The target is the UPF0235 protein DFP90_10810 from Alphaproteobacteria: MPVKPVCDGIHLFLRVTPKASANRLRSVELDGAGQARLKIQVTAPPEGGKANAAVIKLLSKALGIGKTSLRVVSGQTDRHKMLHIAGEPAEREKLIRDLLRENHV

The starting binder is a nanobody, numbered sequentially along its chain: QVKLEESGGGLVQAGGSLRLSCAASGSTSSIYAMGWFRQAPGKEREFVADITVNLGFTYYADSVKGRFTIYRDNYKNTVYLQMNSLKPEDTAVYYCNALVYGKLGPYWGQGTQVTVSS

Predicted structure:
């Protein structure tokens, strides 16, 4: 699972591809260190935090939660990112589990 | 390329027990989680329980906590759902699912009927 509960929310582990053809959730992959990551592609370039903002917007829509609940806490300039999603940890973890079990086209 | 086959459903009286099984075949080495959903007639499919393959972490819907136990046989790529203290409200088709690396979204089984009579 690319998610970990923390005291005031969850951490979500990502691999982000900027400058892609579309904004999409792609897959769950295992990285070289054994960490599961949700692969996301965005059309925005990596510069000036634009890719990070696009990732937050995409996840805000997919999870049905406000953008202010999401922030990048690790990997600001790296493709391997960790997000903090504020809220009740079990509720936020359930949102991620539900997202991963949806039928994606 | 994962196939899931559920078994163990049937008719049981309220207060009784059943154990469901779900056997995975095909590209099973990429499975990172397995679980159970259920669907009663005219209702949306709802989450029941799941388990992670690597560390065995379990998660339950509030409606089944303390009555149902999910576990897996690390030897056979099989997940089980032990259902105790069954209620008529537990009547549904139970579906196994699996999450795999390299894919978004689950593989689903065909389902097994559980009917709990009063």
């Amino acid at each position: 699972m690319p998610v970990k509960p923390v005291c005031d929310g969850i951490h979500l582990f990502l691999r982000v591809t900027p400058k892609a053809s579309a904004n999409r959730l792609r897959s769950v992959e295992l990285d070289g260190a054994g960490q599961a990551r949700l692969k996301i592609q965005v059309t925005a370039p990596p510069e000036g935090g634009k890719a990070n903002a696009a990732v937050i917007k995409l996840l805000s829509k997919a999870l049905g939660i406000g953008k202010t609940s999401l922030r990048v806490v690790s990997g600001q300039t790296d493709r391997h990112k960790m997000l903090h999603i504020a809220g009740e940890p079990a509720e936020r973890e359930k949102l991620i589990r539900d997202l991963l079990r949806e039928n994606h086209v | 390329q994962v196939k899931l086959e559920e078994s163990g459903g049937g008719l049981v009286q309220a207060g009784g027990s059943l154990r469901l099984s779900c056997a995975a075949s095909g590209s099973t080495s990429s499975i990172y989680a397995m679980g159970w959903f259920r669907q009663a007639p005219g209702k949306e499919r709802e989450f029941v329980a799941d388990i992670t393959v690597n560390l065995g972490f379990t998660y339950y819907a509030d409606s089944v906590k303390g009555r149902f136990t999910i576990y897996r046989d690390n030897y056979k790529n099989t997940v089980y759902l032990q259902m105790n203290s069954l209620k008529p409200e537990d009547t549904a088709v139970y579906y196994c699912n699996a999450l795999v690396y390299g894919k978004l979204g689950p593989y689903w089984g065909q389902g097994t009927q559980v009917t709990v009579s009063s």

The site spans the target's N-terminal residues, a strand running from Leu25 to Leu30, and a C-terminal helix bearing Glu93, Lys94, Arg97, Leu100 and Arg101. Every structure and outcome we discuss is computed, and none has been tested by experiment.

## Variant 1: P106I

We begin in CDR3, where Pro106 rests against the target's Arg101. Carrying P106I, the binder is predicted to bind far less readily, and no reliable complex emerges. Proline's ring may hold the loop in a shape that isoleucine cannot maintain.

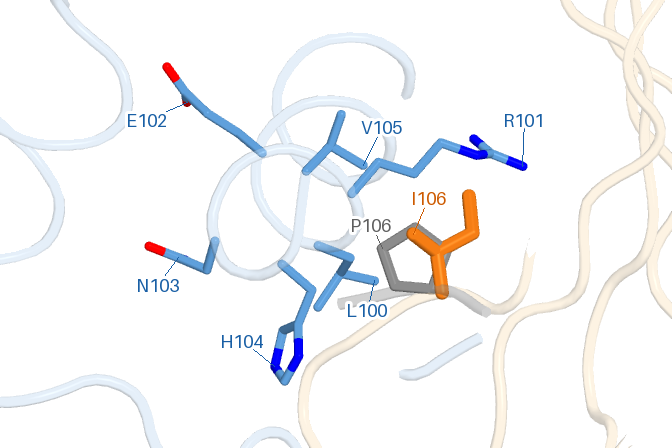
P106I near target residues Leu100 to Val105, with the old side chain in gray, the new one in orange and the target in blue. These views use one predicted model apiece and draw its polar contacts as dashes; the text goes by what most predictions agree on, which may be fewer bonds.

## Variant 2: L99Q/P106W

The binder's Leu99 lies against the target's Leu100 and Arg101, and Pro106 also meets Arg101. Under L99Q/P106W, the modelled interface becomes far weaker than the starting one. With no dependable pose, either the polar glutamine or the bulky tryptophan could be responsible.

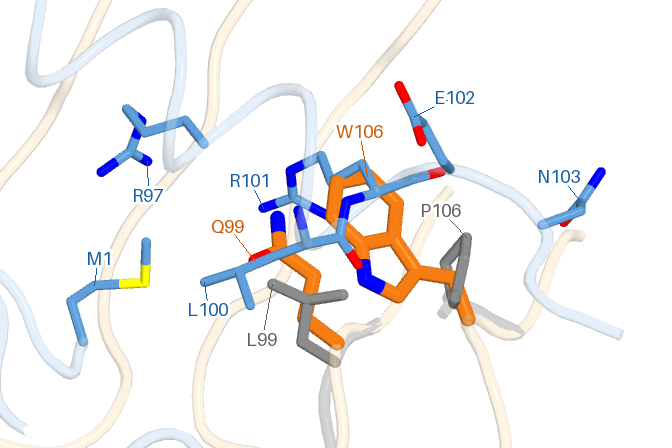
L99Q/P106W laid onto the earlier pose, near the target's Arg97, Leu100 and Arg101.

## Variant 3: D50N/T52G/G102V

In CDR2, Asp50 forms salt bridges with the target's Arg97 and Arg101, while Thr52 grazes Met1. In CDR3, Gly102 makes a backbone hydrogen bond with the target's Val28. The predicted effect of D50N/T52G/G102V on binding is strongly negative, leaving the binder's placement uncertain. Losing the charge is a plausible cause, but three swaps come together.

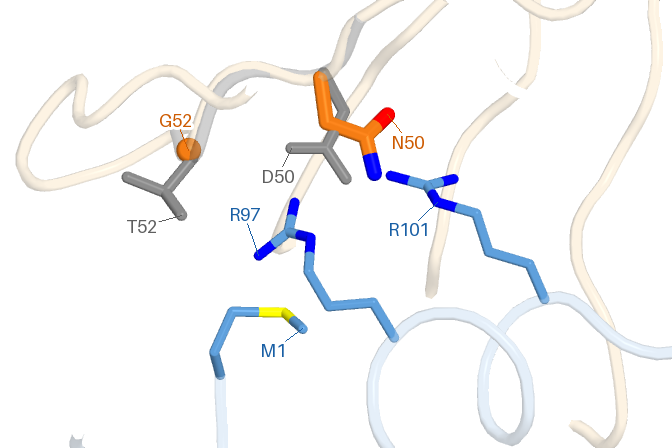
D50N and T52G on the earlier pose, with the target's Met1, Arg97 and Arg101.

## Variant 4: G102Q

Now we change only Gly102, the backbone partner of the target's Val28. With G102Q, predicted binding deteriorates. Glutamine keeps that bond, leans on the target's Glu29 and hydrogen-bonds to Lys39, but the binder's Leu104 leaves the target's Leu25. Perhaps this loop sits best with glycine's flexibility.

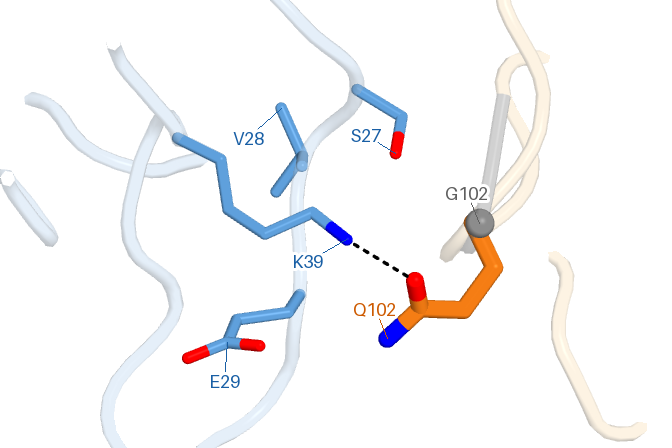
G102Q beside the target's Ser27, Val28, Glu29 and Lys39.

## Variant 5: L99D

We return to Leu99, nestled against the target's Leu100 and Arg101. The modelled L99D interface is likely far worse than the starting one, and no convincing pose is found. Although an arginine is close, this spot probably needs a nonpolar side chain, since burying a carboxylate against leucine is costly.

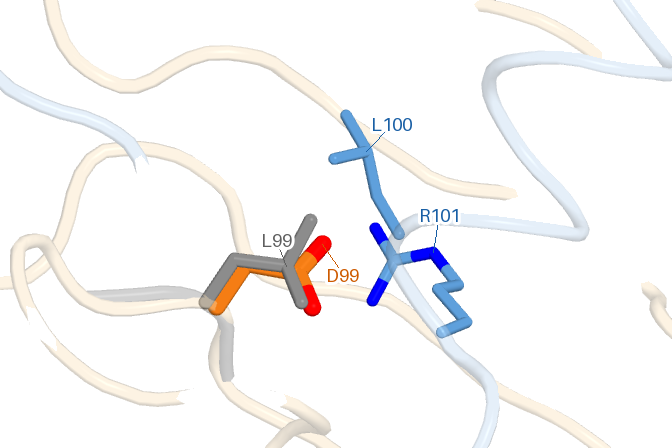
L99D on the earlier pose, beside the target's Leu100 and Arg101.

## Variant 6: G35S/N97D

The binder's Gly35 only brushes the target's Arg101, and Asn97 hydrogen-bonds to it. The G35S/N97D variant is predicted to bind more tightly than the start, and it becomes the best design so far. Ser35 now hydrogen-bonds to Arg101 and Asp97 forms a salt bridge with it, plausibly satisfying its charge better. The binder's Tyr32 gains the target's Leu100, Phe47 gains Lys94, and Tyr59 leaves Glu93 and Arg97.

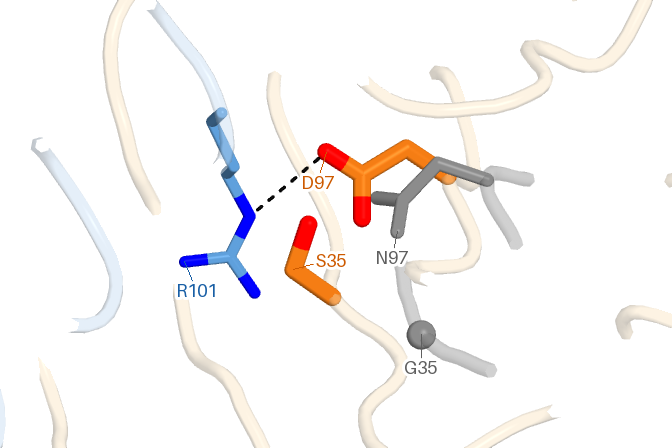
G35S/N97D around the target's Arg101.

## Variant 7: N54D/L55F/Y59W

In CDR2, Asn54 and Leu55 have no lasting target contact, while Tyr59 now rests on the target's Lys94. Carrying N54D/L55F/Y59W, the binder is predicted to bind more readily, so we keep all three swaps. Asp54 hydrogen-bonds to the backbone of the target's Met1, and Trp59 spreads across Ala90, Glu91 and Lys94. Phe55 makes no stable contact. The wider ring and the new bond may both help, but we cannot divide the credit.

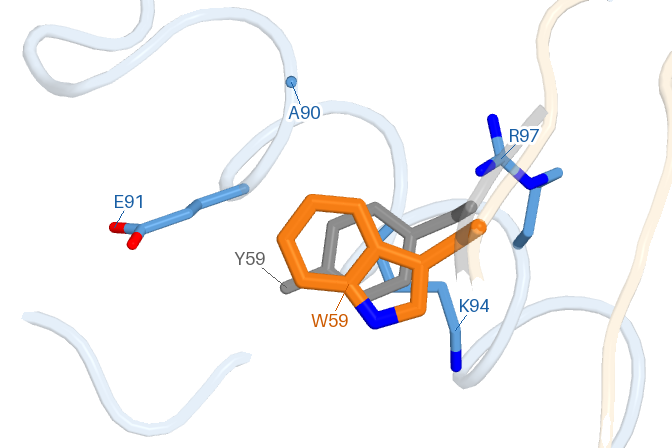
Y59W with the target's Ala90, Glu91, Lys94 and Arg97.

## Variant 8: S35G

Ser35 hydrogen-bonds to the target's Arg101, and S35G restores the original glycine. Under this swap, the modelled interface becomes stronger, and we carry it forward. Gly35 hardly reaches Arg101, and CDR3 loses contacts with the target's Asn103 and Val105, so the contacts do not explain the gain. It does suggest that Asp97 was the useful half of the earlier pair.

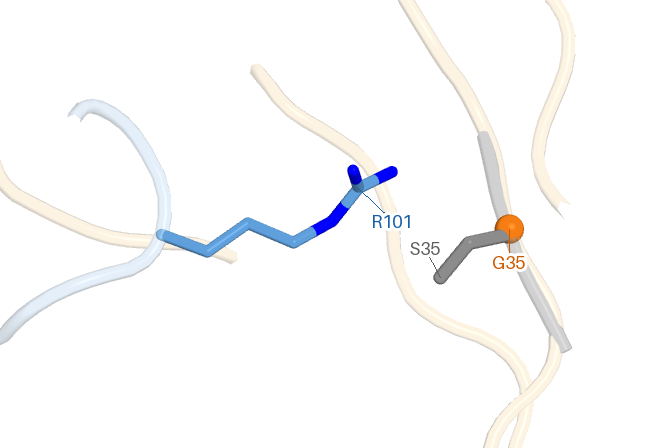
S35G beside the target's Arg101.

## Variant 9: F57L/Y101V

The binder's Phe57 sits on the target's Pro5, and its Tyr101 covers Val28 and Leu30. The predicted effect of F57L/Y101V on binding is negative. Leu57 loses Pro5 and just skims Glu93, while Val101 touches Glu29 and Leu30 but misses Val28. Both smaller side chains may cover these nonpolar patches less well.

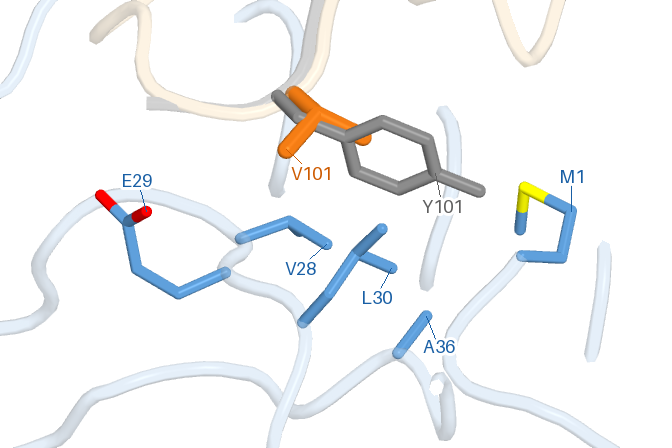
Y101V near the target's Val28, Glu29 and Leu30.

## Variant 10: L99W/L104Y

In CDR3, Leu99 contacts the target's Leu100 and Arg101, and Leu104 lies along Arg26 and Ser27. With L99W/L104Y, predicted binding deteriorates sharply against the best design so far. Trp99 reaches the target's Arg97, Arg101, His104 and Val105 but loses Leu100, and Tyr104 leaves the strand for His104. The binder's Tyr32 also loses the target's Val28, suggesting that the added bulk disturbs the surrounding fit.

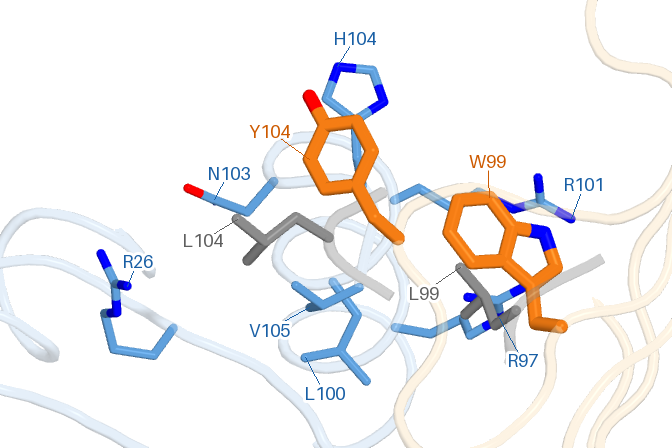
L99W/L104Y among the target's Arg26, Leu100, Arg101 and His104.

## Variant 11: D50E/T58A/Y101L

The binder's Asp50 bridges the target's Arg97 and Arg101, Thr58 brushes Arg97, and Tyr101 covers Val28 and Leu30. The computed D50E/T58A/Y101L interface is likely far worse than that of the best design so far. The binder shifts, and Glu50 keeps a salt bridge only with Arg101. Ala58 has no regular contact, while Leu101 stays on the strand. Glutamate may be too long to engage both arginines, though it is not tested alone.

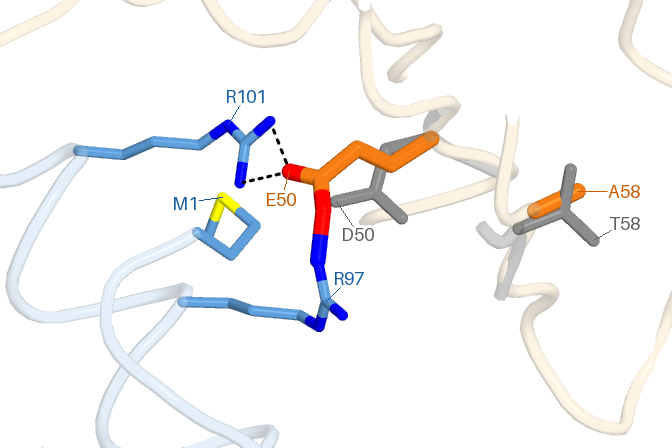
D50E and T58A near the target's Met1, Arg97 and Arg101, with the old binder laid onto the new pose.

## Variant 12: D54L/F57M/W59F

Back in CDR2, Asp54 bonds to the target's Met1 backbone, Phe57 meets Pro5, and Trp59 covers Ala90, Glu91 and Lys94. The D54L/F57M/W59F variant is expected to bind less tightly than the best design so far. Phe59 still lies on the helix, trading Glu91 for Glu93 and Arg97, but Leu54 and Met57 find no steady partners. A looser hold on the target's N-terminus could explain the decline.

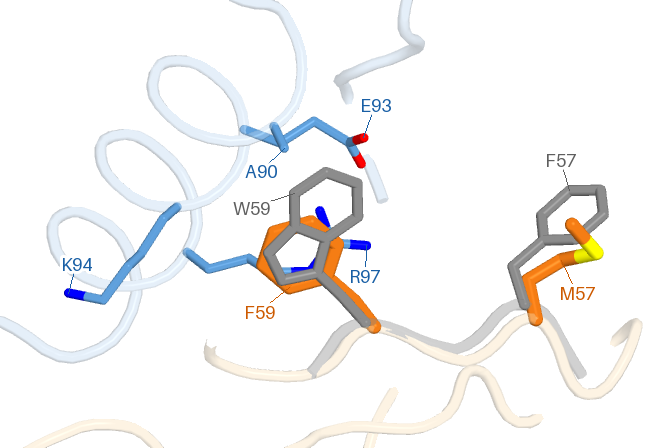
W59F and F57M near the target's Ala90, Glu93, Lys94 and Arg97, with the old binder laid onto the new pose.

## Variant 13: F57K

Here we change only Phe57, which rests on the target's Pro5. Carrying F57K, the binder is predicted to bind less readily. Lysine forms a salt bridge with the target's Glu93, but Pro5 is released, and the binder's Tyr32 and Phe47 lose their helix contacts. The new charge pair apparently cannot repay the lost packing.

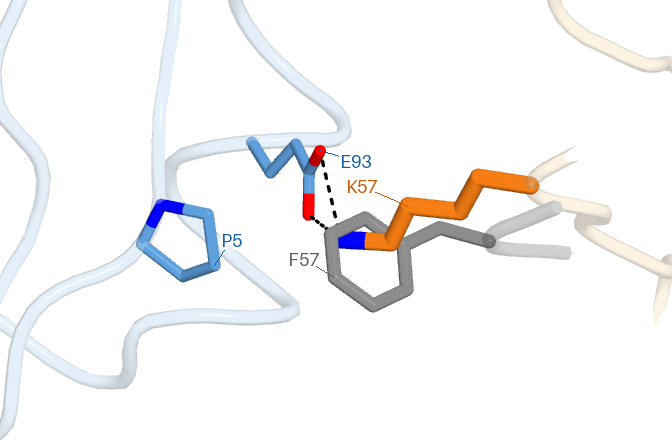
F57K with the target's Pro5 and Glu93.

## Variant 14: D50S/G102E/P106E

The binder's Asp50 pairs with the target's Arg97 and Arg101, Gly102 bonds to Val28, and Pro106 leans on Arg101. Under D50S/G102E/P106E, the modelled interface becomes far weaker, with no trustworthy pose. Acids added in CDR3 do not seem to replace Asp50, although each swap could be harmful in itself.

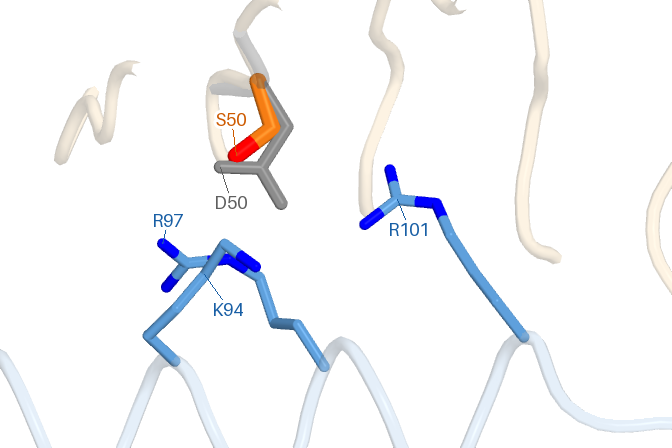
D50S on the earlier pose, near the target's Lys94, Arg97 and Arg101.

## Variant 15: Y32F/Y101D/G102L

In CDR1, Tyr32 touches the target's Met1, Val28 and Leu100. The binder's Tyr101 covers Val28 and Leu30, and Gly102 bonds to Val28. The predicted effect of Y32F/Y101D/G102L is strongly negative. Phe32 keeps its partners and Leu102 keeps the backbone bond. Asp101 stays on Leu30 and bonds to its backbone, but loses Val28. A charge on this nonpolar patch is one suspect, and the loss of glycine is another.

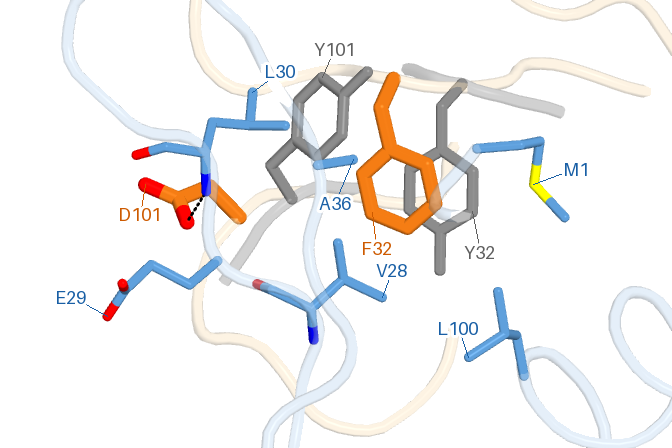
Y101D and Y32F near the target's Met1, Val28, Leu30 and Leu100.

## Variant 16: F57L

This time F57L comes alone, replacing the ring that sits on the target's Pro5. Predicted binding deteriorates against the best design so far. Leucine only grazes the target's Glu93 and Arg97. Like methionine and lysine, it misses Pro5, which suggests that the flat aromatic face matters.

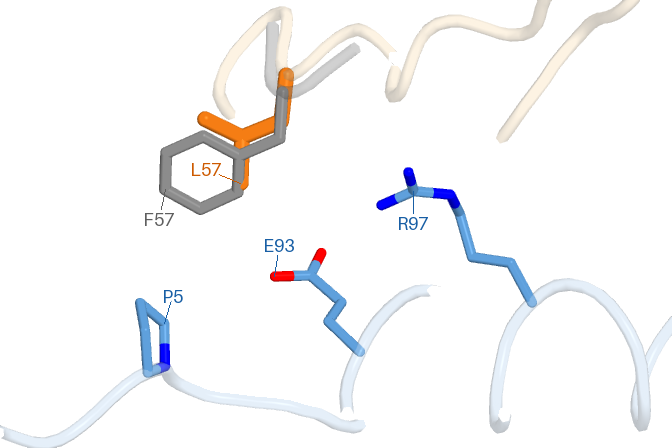
F57L with the target's Pro5, Glu93 and Arg97.

## Variant 17: Y32W/D97N

The binder's Tyr32 sits among the target's Met1, Val28 and Leu100, and Asp97 forms a salt bridge with Arg101. The modelled Y32W/D97N interface is likely far worse than that of the best design so far, and no credible complex forms. The starting design finds a pose with Asn97, so crowding by tryptophan may add to the cost of the lost charge.

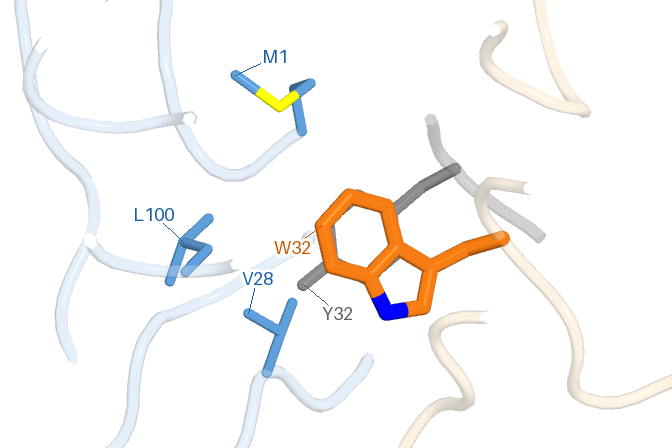
Y32W near the target's Met1, Val28 and Leu100.

## Variant 18: D50G

Now we isolate Asp50, the partner of the target's Arg97 and Arg101. Taken alone, D50G is predicted to make the binder hold far less tightly, and its placement becomes uncertain. Glycine offers neither charge nor packing, which supports the inference that this aspartate anchors the interface.

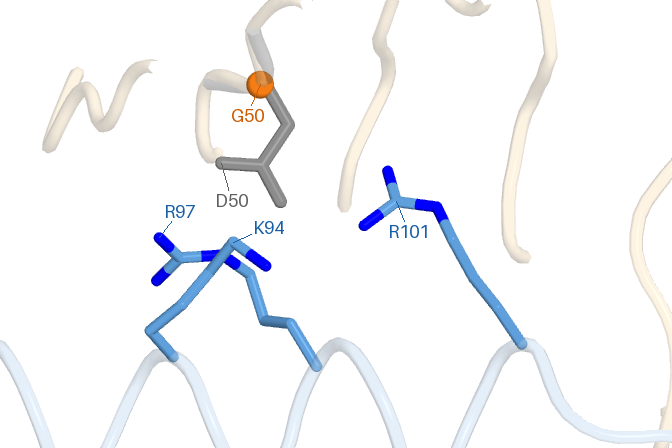
D50G on the earlier pose, near the target's Lys94, Arg97 and Arg101.

## Variant 19: D54N/G102P/L104N

The binder's Asp54 and Gly102 bond to the backbone of the target's Met1 and Val28 respectively, and Leu104 lies along Arg26 and Ser27. Carrying D54N/G102P/L104N, the binder is predicted to bind far less readily, and it has no reliable pose. Proline lacks a backbone NH and could disrupt the pairing with Val28, though the other swaps may contribute.

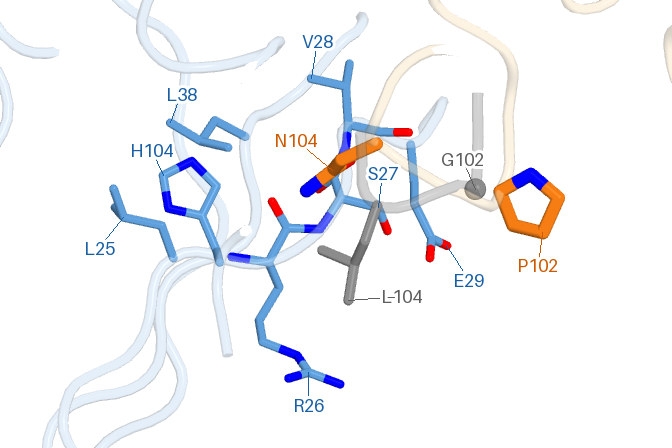
G102P and L104N on the earlier pose, along target residues Leu25 to Glu29.

The best design overall is variant 8, which carries N54D/L55F/Y59W/N97D: QVKLEESGGGLVQAGGSLRLSCAASGSTSSIYAMGWFRQAPGKEREFVADITVDFGFTWYADSVKGRFTIYRDNYKNTVYLQMNSLKPEDTAVYYCDALVYGKLGPYWGQGTQVTVSS

Its modelled interface is a confident one, and it is predicted to bind far better than the start.

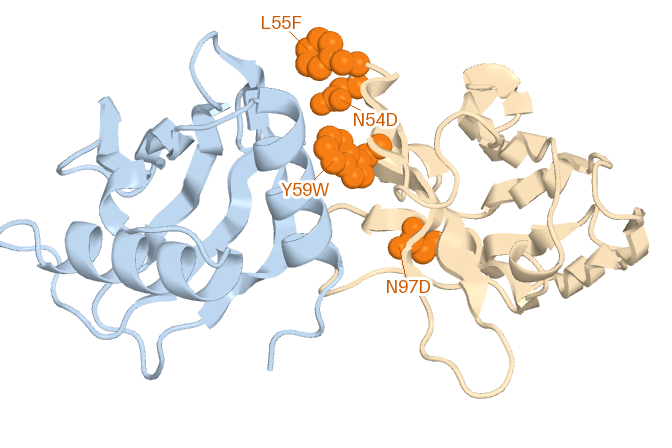
The final complex, with the target in pale blue, the binder in pale orange and the side chains that differ from the start as orange spheres.

So what does this target want? The predictions favor short acidic side chains facing its arginines: the binder's Asp50 for both Arg97 and Arg101, and Asp97 for Arg101. Around them, they favor Leu99 against the target's Leu100, Pro106 against Arg101, and glycine at binder positions 35 and 102, the latter pairing with the backbone of Val28.

They also favor an aromatic Phe57 on the target's Pro5. With less certainty, since these positions change only alongside others, they favor Tyr32 and Tyr101 around the target's Val28, Leu104 along the strand, Trp59 on the helix and Asp54 beside Met1.

The predictions argue against removing or lengthening Asp50, putting polar or bulky residues at binder position 99, replacing Gly102 or Pro106, and giving up the Phe57 ring, even for a new salt bridge.